Student: How can an antibody grip a surface where charged side chains and exposed backbone, both comfortable in water, lie beside greasy patches? That is the problem at this site on the molybdopterin synthase catalytic subunit from Chlorobiaceae.

The target is: MISAHITIDRIDSWEFDMAASGSLGAELRFNGIVRDMEAGNRIGALHYEHYEGMAEQELRRIAGMAVERFSLEALHCVHRVGSIPVGESAVVVLVRSKHRGESLQALAWFMDELKQVVPIWKVGSSPA

The starting Fv is: VH: QITLKESGPTLVKPTQTLTLTCTFSGFSLTGPDDGVSWIRQPPGKALEWLASINGWDLEFYNPSLKSRLTVTKDTSKNQVVLTMTNMDPVDTATYYCARSDDGLIDYWGQGTLVTVSS VL: DIQMTQSPSSLSTSVGDRVTITCRASQDIFAKLAWYQQKPGKAPKLLIYDARSRASGVASRFSGSGSGTDFTFTISSLQPEDVATYFCQQFRKRPFTFGQGTKLEIK

Predicted starting complex, target first:
């Protein structure tokens, strides 16, 4: 099971629509939080743009690859775009698997793949 | 204050293995975006990215050199170690370690010149 | 691999002049481009990141622009301490790659 979303809305408490499963041994939720320092500058917010349509398609594609590669039950992802204040989540990923090892490895692989292929990028920052 | 410093041999014979240590301070390797990169610069030539390691122990290598490179870390000592096998005179360069933040290299060590010669 | 082509390879100009250096990526790197200054015998220093943002402590005479494949670095009024080699670097996709550099000199 996979899902991928892009939104301008706050995602810190995003709830994914998930089916119950008795075979789950692990569920891992990751928040990629905007930090207050960038290249030595203290910032208050980051500004993200994306290639509309393609960014969501690529997120969905690598989510599917992660499920296959790591034998996951599910991977769900939402990425925020627009102006994101420090302390708020830019991305939330939820991974489900039988054992914790698959979820840990998949999260690491997925986050790296997201940065390598998904057309979401920073266009600037606001000062603190 | 963020600092990085390279240490290791400055002269290596052809076919030997180079081992360089990066000792850093002022930051920690804790997440997937926090990393240390190794970059080299042959005299008078362009910079070349060699390898990176992040806080989640993901290791990344330049594909052209992957068979010769290993990067490891010891977070208790704030150290990252680069190993490069089968050194050749064309590998003569200044070797840098640097902090990476989400792929961006923002702080560099002073560099160490490694000469590969008989 | 993403090839970075930098132009010109060298430039000689006068104090106070406007300096422009260009960098072209072989494929779309969005805004994931950095500019570095390297003085002889020294490590590179980050000047511009994300194509347009100045790193902390970098003088306002340094600026960057562009997105996609075509990028420009500008020194609005050249100062004597700006004599250096300047490099662009993409950080969109591994392997991360650098331009060959532009050596800037004062007449």

Tutor: Every structure and outcome here is computed, and none has been checked by experiment. Numbering is sequential along each chain; H: and L: mark the binder's heavy and light chains, and unprefixed residues are the target's.

Student: H:G31 in CDR-H1 has no lasting contact with the target. What does H:G31N do?

Tutor: It is predicted to destabilize the complex greatly, so the start remains the working design. The asparagine cannot be placed reliably, which leaves no contacts to explain the result.

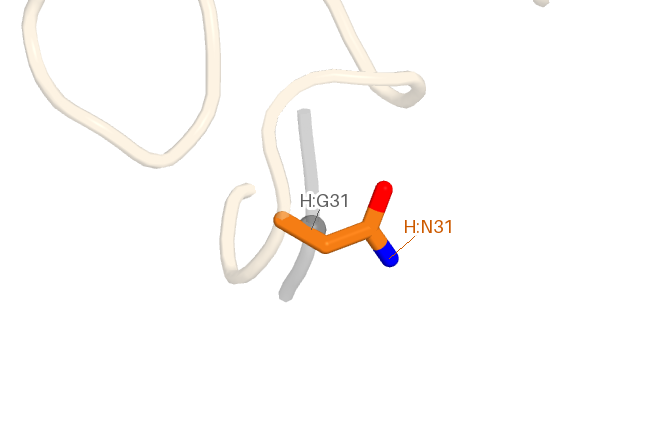
H:G31N is shown with no target residue near enough to draw; close-ups color the old side chain gray, the new one orange and target residues blue. Throughout, dashed lines are the polar contacts of just the one model drawn; some don't hold up in repeat predictions, and the text doesn't count them.

Student: H:D101 in CDR-H3 forms a salt bridge with R35. What about H:D101V?

Tutor: This substitution is predicted to destabilize the complex and is dropped. Valine only grazes R35, and L:D50 loses its packing against K115's fellow lysine, K122, although the H:P32 backbone gains a hydrogen bond to K115. Losing the charge pair is the likely cost.

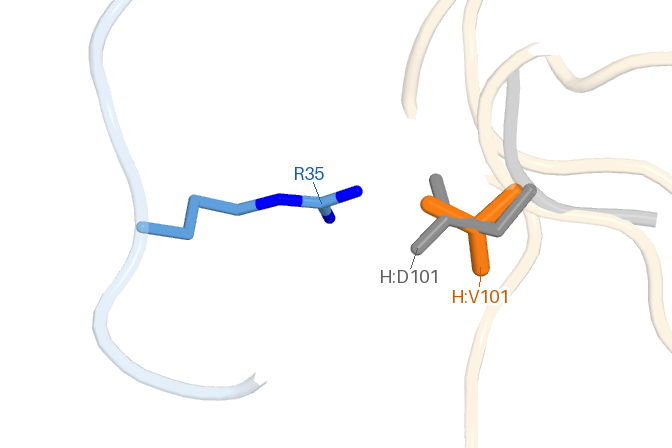
H:D101V is shown with target R35.

Student: L:A31 in CDR-L1 just brushes W121 and K122. How does L:A31M fare?

Tutor: It is predicted to stabilize the complex and enters the working design. Methionine lies against W121 and V123, while L:R92 gains a hydrogen bond to the K115 backbone. The long, flexible side chain probably covers nonpolar strand surface beyond alanine's reach.

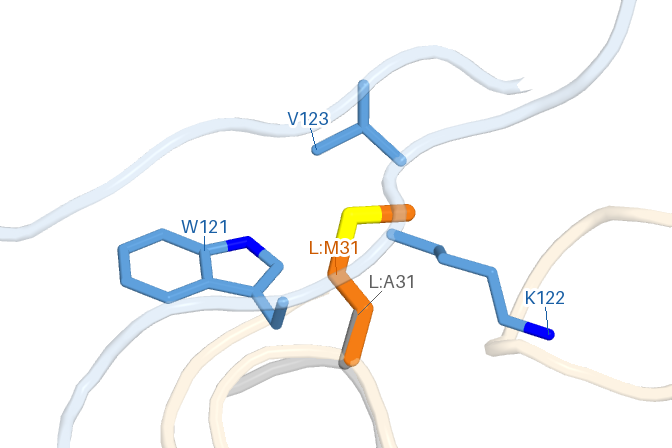
L:A31M is shown with target W121, K122 and V123.

Student: L:R54 in CDR-L2 hydrogen-bonds to N41 through its backbone. What happens with L:R54L?

Tutor: Predicted stability is essentially unchanged, and arginine stays. Leucine makes the same bond, which presumably depends little on the side chain.

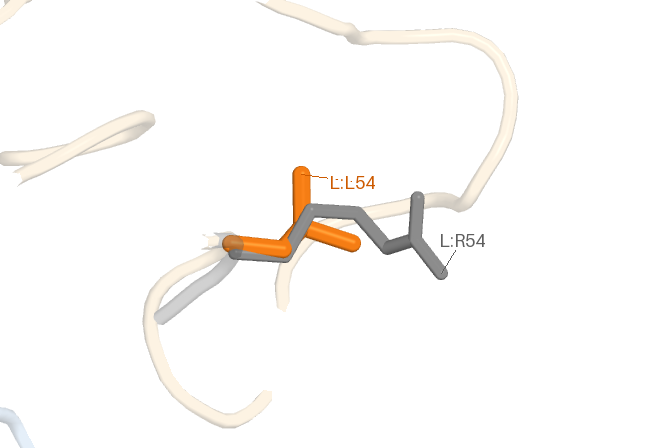
L:R54L is shown with no target residue near enough to draw.

Student: H:D106 in CDR-H3 has only a glancing contact with A39. And H:D106G?

Tutor: The prediction is that it destabilizes the complex, so aspartate remains. Glycine makes no lasting contact, and H:D102 trades its salt bridge with K115 for simple packing. Aspartate may help hold the loop in a shape that supports that neighboring charge pair.

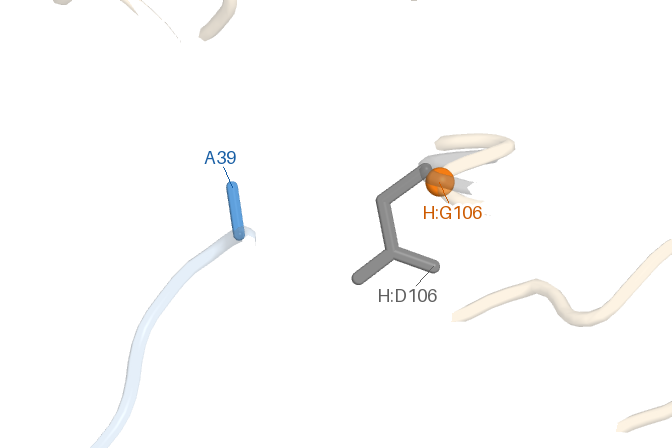
H:D106G is shown with target A39.

Student: L:R92 in CDR-L3 hydrogen-bonds to the backbone of K115, Q116 and V117, and rests against V117. What does L:R92I give?

Tutor: It is predicted to destabilize the complex severely and is rejected. Isoleucine merely skims K115 and Q116, while packing is lost between L:M31 and V123 and between L:R94 and Q116. Arginine probably suits the exposed carbonyls at this helix end, to which a hydrocarbon side chain cannot donate hydrogen bonds.

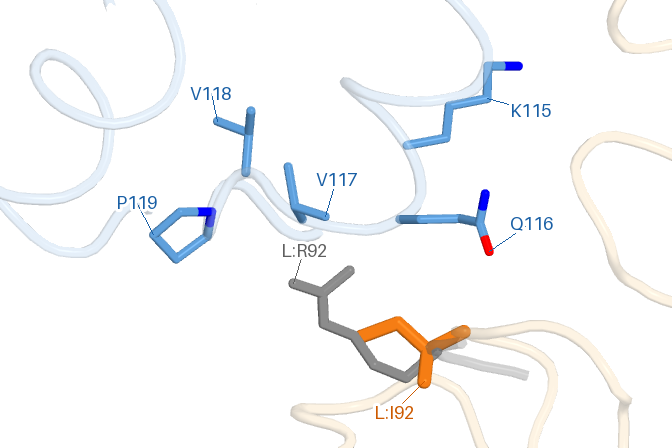
L:R92I is shown with target K115, Q116, V117, V118 and P119.

Student: H:L58 in CDR-H2 sits against A108. How does the H:L58V candidate compare?

Tutor: Valine is predicted to destabilize the complex, so leucine is kept. The shorter side chain hardly reaches A108, suggesting that length matters here as well as hydrophobicity.

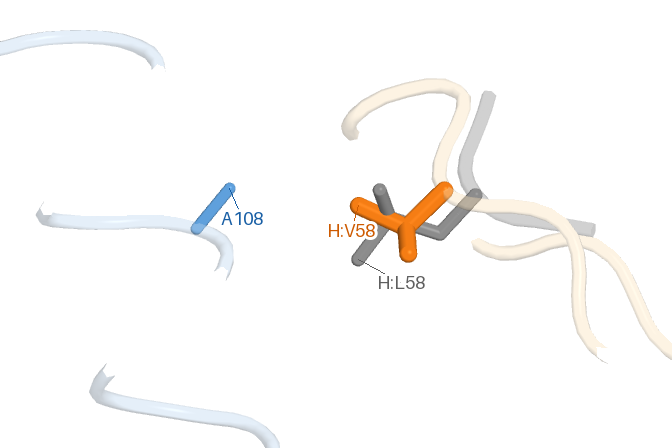
H:L58V is shown with target A108.

Student: L:F96 in CDR-L3 makes no consistent target contact. What about L:F96Y?

Tutor: It is predicted to stabilize the complex and joins L:A31M in the working design. Tyrosine hydrogen-bonds to Q116, and H:D102 gains packing against K115. The added hydroxyl plausibly lets the same ring reach a polar partner.

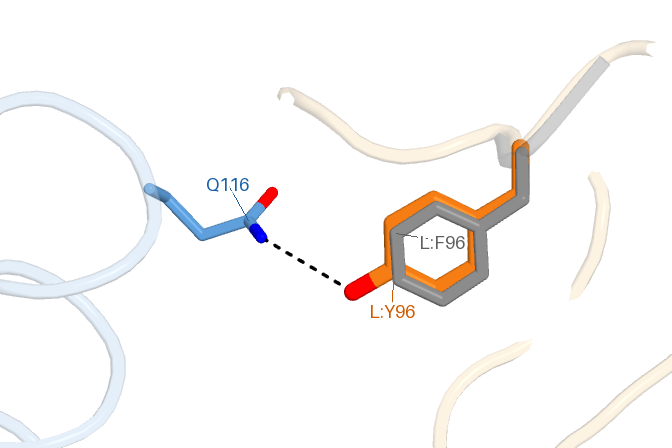
L:F96Y is shown with target Q116.

Student: H:G31 still has no lasting contact. What does H:G31N do in this background?

Tutor: Here it is also predicted to destabilize the complex, though less severely, and glycine stays. Asparagine lightly touches R35, which does not explain the loss. Perhaps the loop needs a backbone shape that glycine adopts more easily.

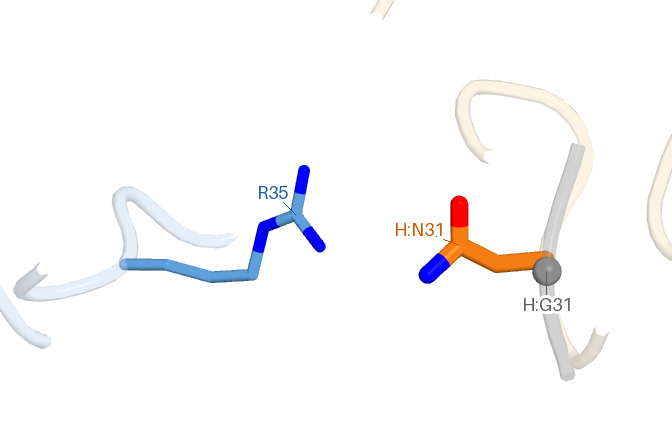
H:G31N is shown with target R35.

Student: Its CDR-H1 neighbor H:P32 also lacks a regular target partner. What does H:P32F do?

Tutor: This substitution is predicted to stabilize the complex and is carried forward. Phenylalanine settles against M111, D112 and K115. The ring probably covers helix surface that proline left open, including the carbon portions of the charged side chains.

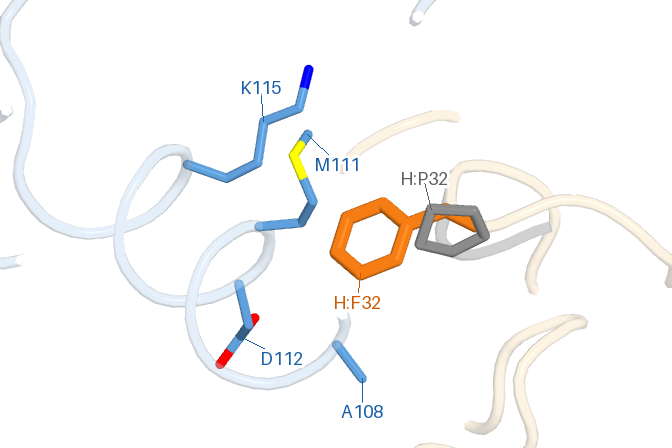
H:P32F is shown with target A108, M111, D112 and K115.

Student: H:W56 in CDR-H2 nestles against target F30, L107 and A108. What follows from H:W56I?

Tutor: Isoleucine is predicted to destabilize the complex, so tryptophan stays. Only a faint contact with A108 survives. H:F32 shifts its packing from K115 to A108, H:L58 loses its packing against A108, and L:R92 loses its bond to the K115 backbone. The broad indole seems to span a patch that isoleucine cannot.

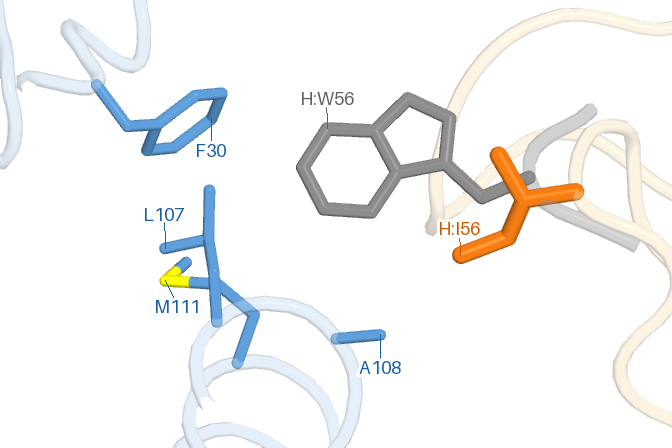
H:W56I is shown with target F30, L107, A108 and M111.

Student: H:F32 lies against M111, D112 and K115. How does H:F32N fare?

Tutor: It is predicted to destabilize the complex greatly, and phenylalanine is retained. Asparagine finds no lasting partner. H:W56 loses its packing against target F30, H:D102 its salt bridge with K115, and L:R92 its bond to the K115 backbone, although H:L58 gains contact with D112. The ring may therefore also help seat the surrounding interface.

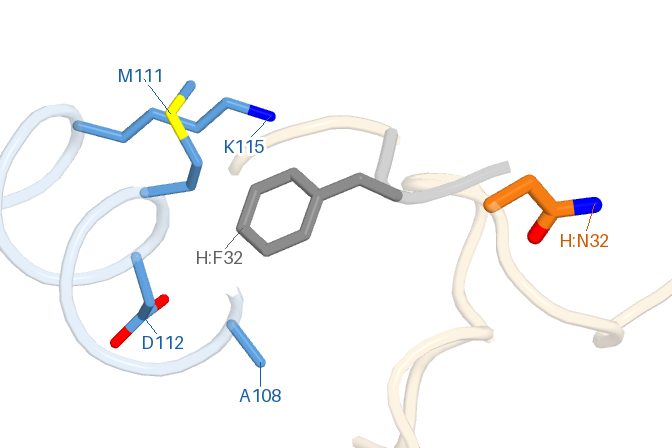
H:F32N is shown with target A108, M111, D112 and K115.

Student: L:Y96 hydrogen-bonds to Q116. What happens on reverting it with L:Y96F?

Tutor: The complex is predicted to be about as stable, and the working design keeps tyrosine. Phenylalanine loses the Q116 bond, so the contacts do not explain why the earlier gain is not undone. The hydroxyl may matter less with H:F32 present.

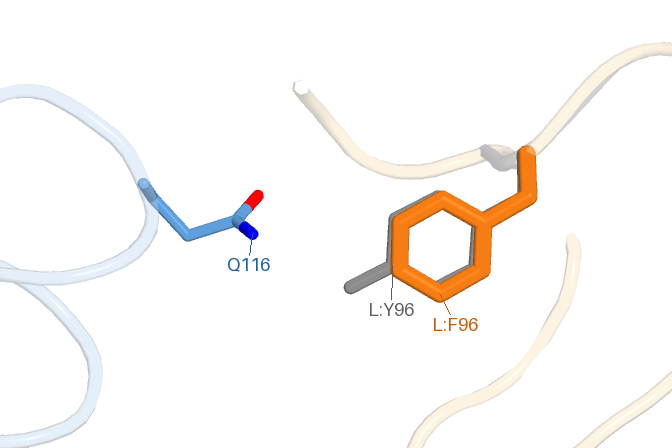
L:Y96F is shown with target Q116.

Student: L:S56 in CDR-L2 bonds through its backbone to N41 and the A39 backbone. It also hydrogen-bonds to the G40 backbone and lies against G40 and N41. What about L:S56L?

Tutor: Predicted stability hardly changes, so serine remains. Leucine keeps the A39 backbone bond and the packing against G40, but gives up the rest. Those other contacts may add little because water competes for the same polar groups.

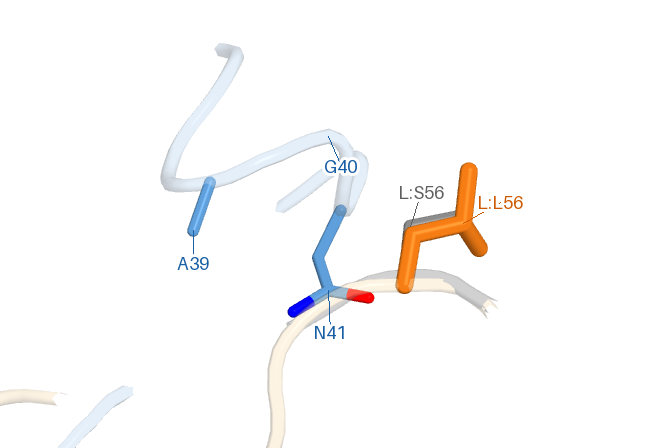
L:S56L is shown with target A39, G40 and N41.

Student: Framework residue L:Y49 hydrogen-bonds to E38 and N41 and rests against E38 and A39. What does L:Y49P do?

Tutor: It is predicted to destabilize the complex sharply, and the candidate is discarded. Proline retains only the A39 contact. Losing the ring and hydroxyl probably loosens the hold on this target loop, and proline may also distort the framework strand.

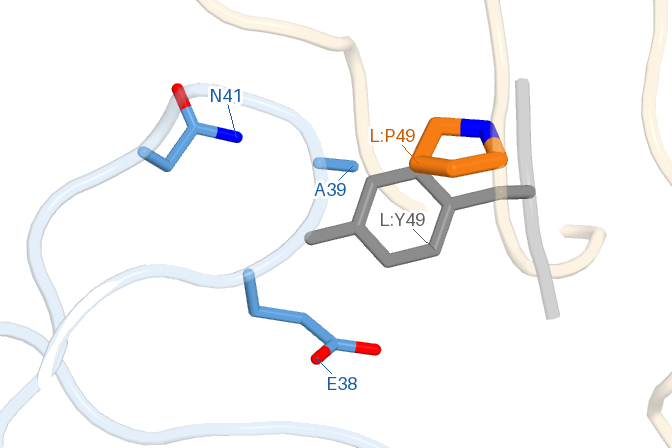
L:Y49P is shown with target E38, A39 and N41.

Student: Which design comes out best overall?

Tutor: The one carrying H:P32F/L:A31M/L:F96Y, a combination predicted to stabilize the complex greatly relative to the start, with a confidently modelled interface.

Its sequence is: VH: QITLKESGPTLVKPTQTLTLTCTFSGFSLTGFDDGVSWIRQPPGKALEWLASINGWDLEFYNPSLKSRLTVTKDTSKNQVVLTMTNMDPVDTATYYCARSDDGLIDYWGQGTLVTVSS VL: DIQMTQSPSSLSTSVGDRVTITCRASQDIFMKLAWYQQKPGKAPKLLIYDARSRASGVASRFSGSGSGTDFTFTISSLQPEDVATYFCQQFRKRPYTFGQGTKLEIK

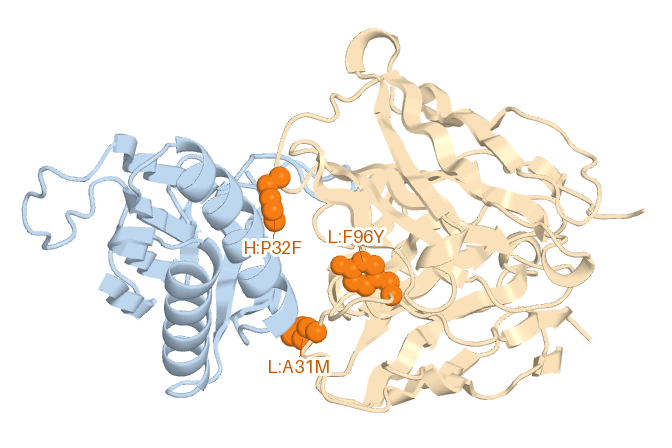
The final complex is shown with the target pale blue, the binder pale orange and the H:P32F/L:A31M/L:F96Y side chains as orange spheres.

Student: So what does this target want from a binder?

Tutor: The predictions favor nonpolar side chains with enough reach: aromatics at H:32 and H:56 and leucine at H:58 along the helix from L107 to K115, and methionine at L:31 over W121 and V123. Around these, they favor matched polar partners: aspartate at H:101 for R35, arginine at L:92 for the backbone of K115 to V117, and tyrosine at L:49 for E38 and N41.

Tyrosine at L:96 helps in one background but appears dispensable in another, and L:54 and L:56 tolerate leucine. The predictions argue against shrinking the nonpolar anchors or giving those polar partners hydrocarbon side chains. They also favor keeping H:G31 and H:D106, even though these have little or no contact with the target.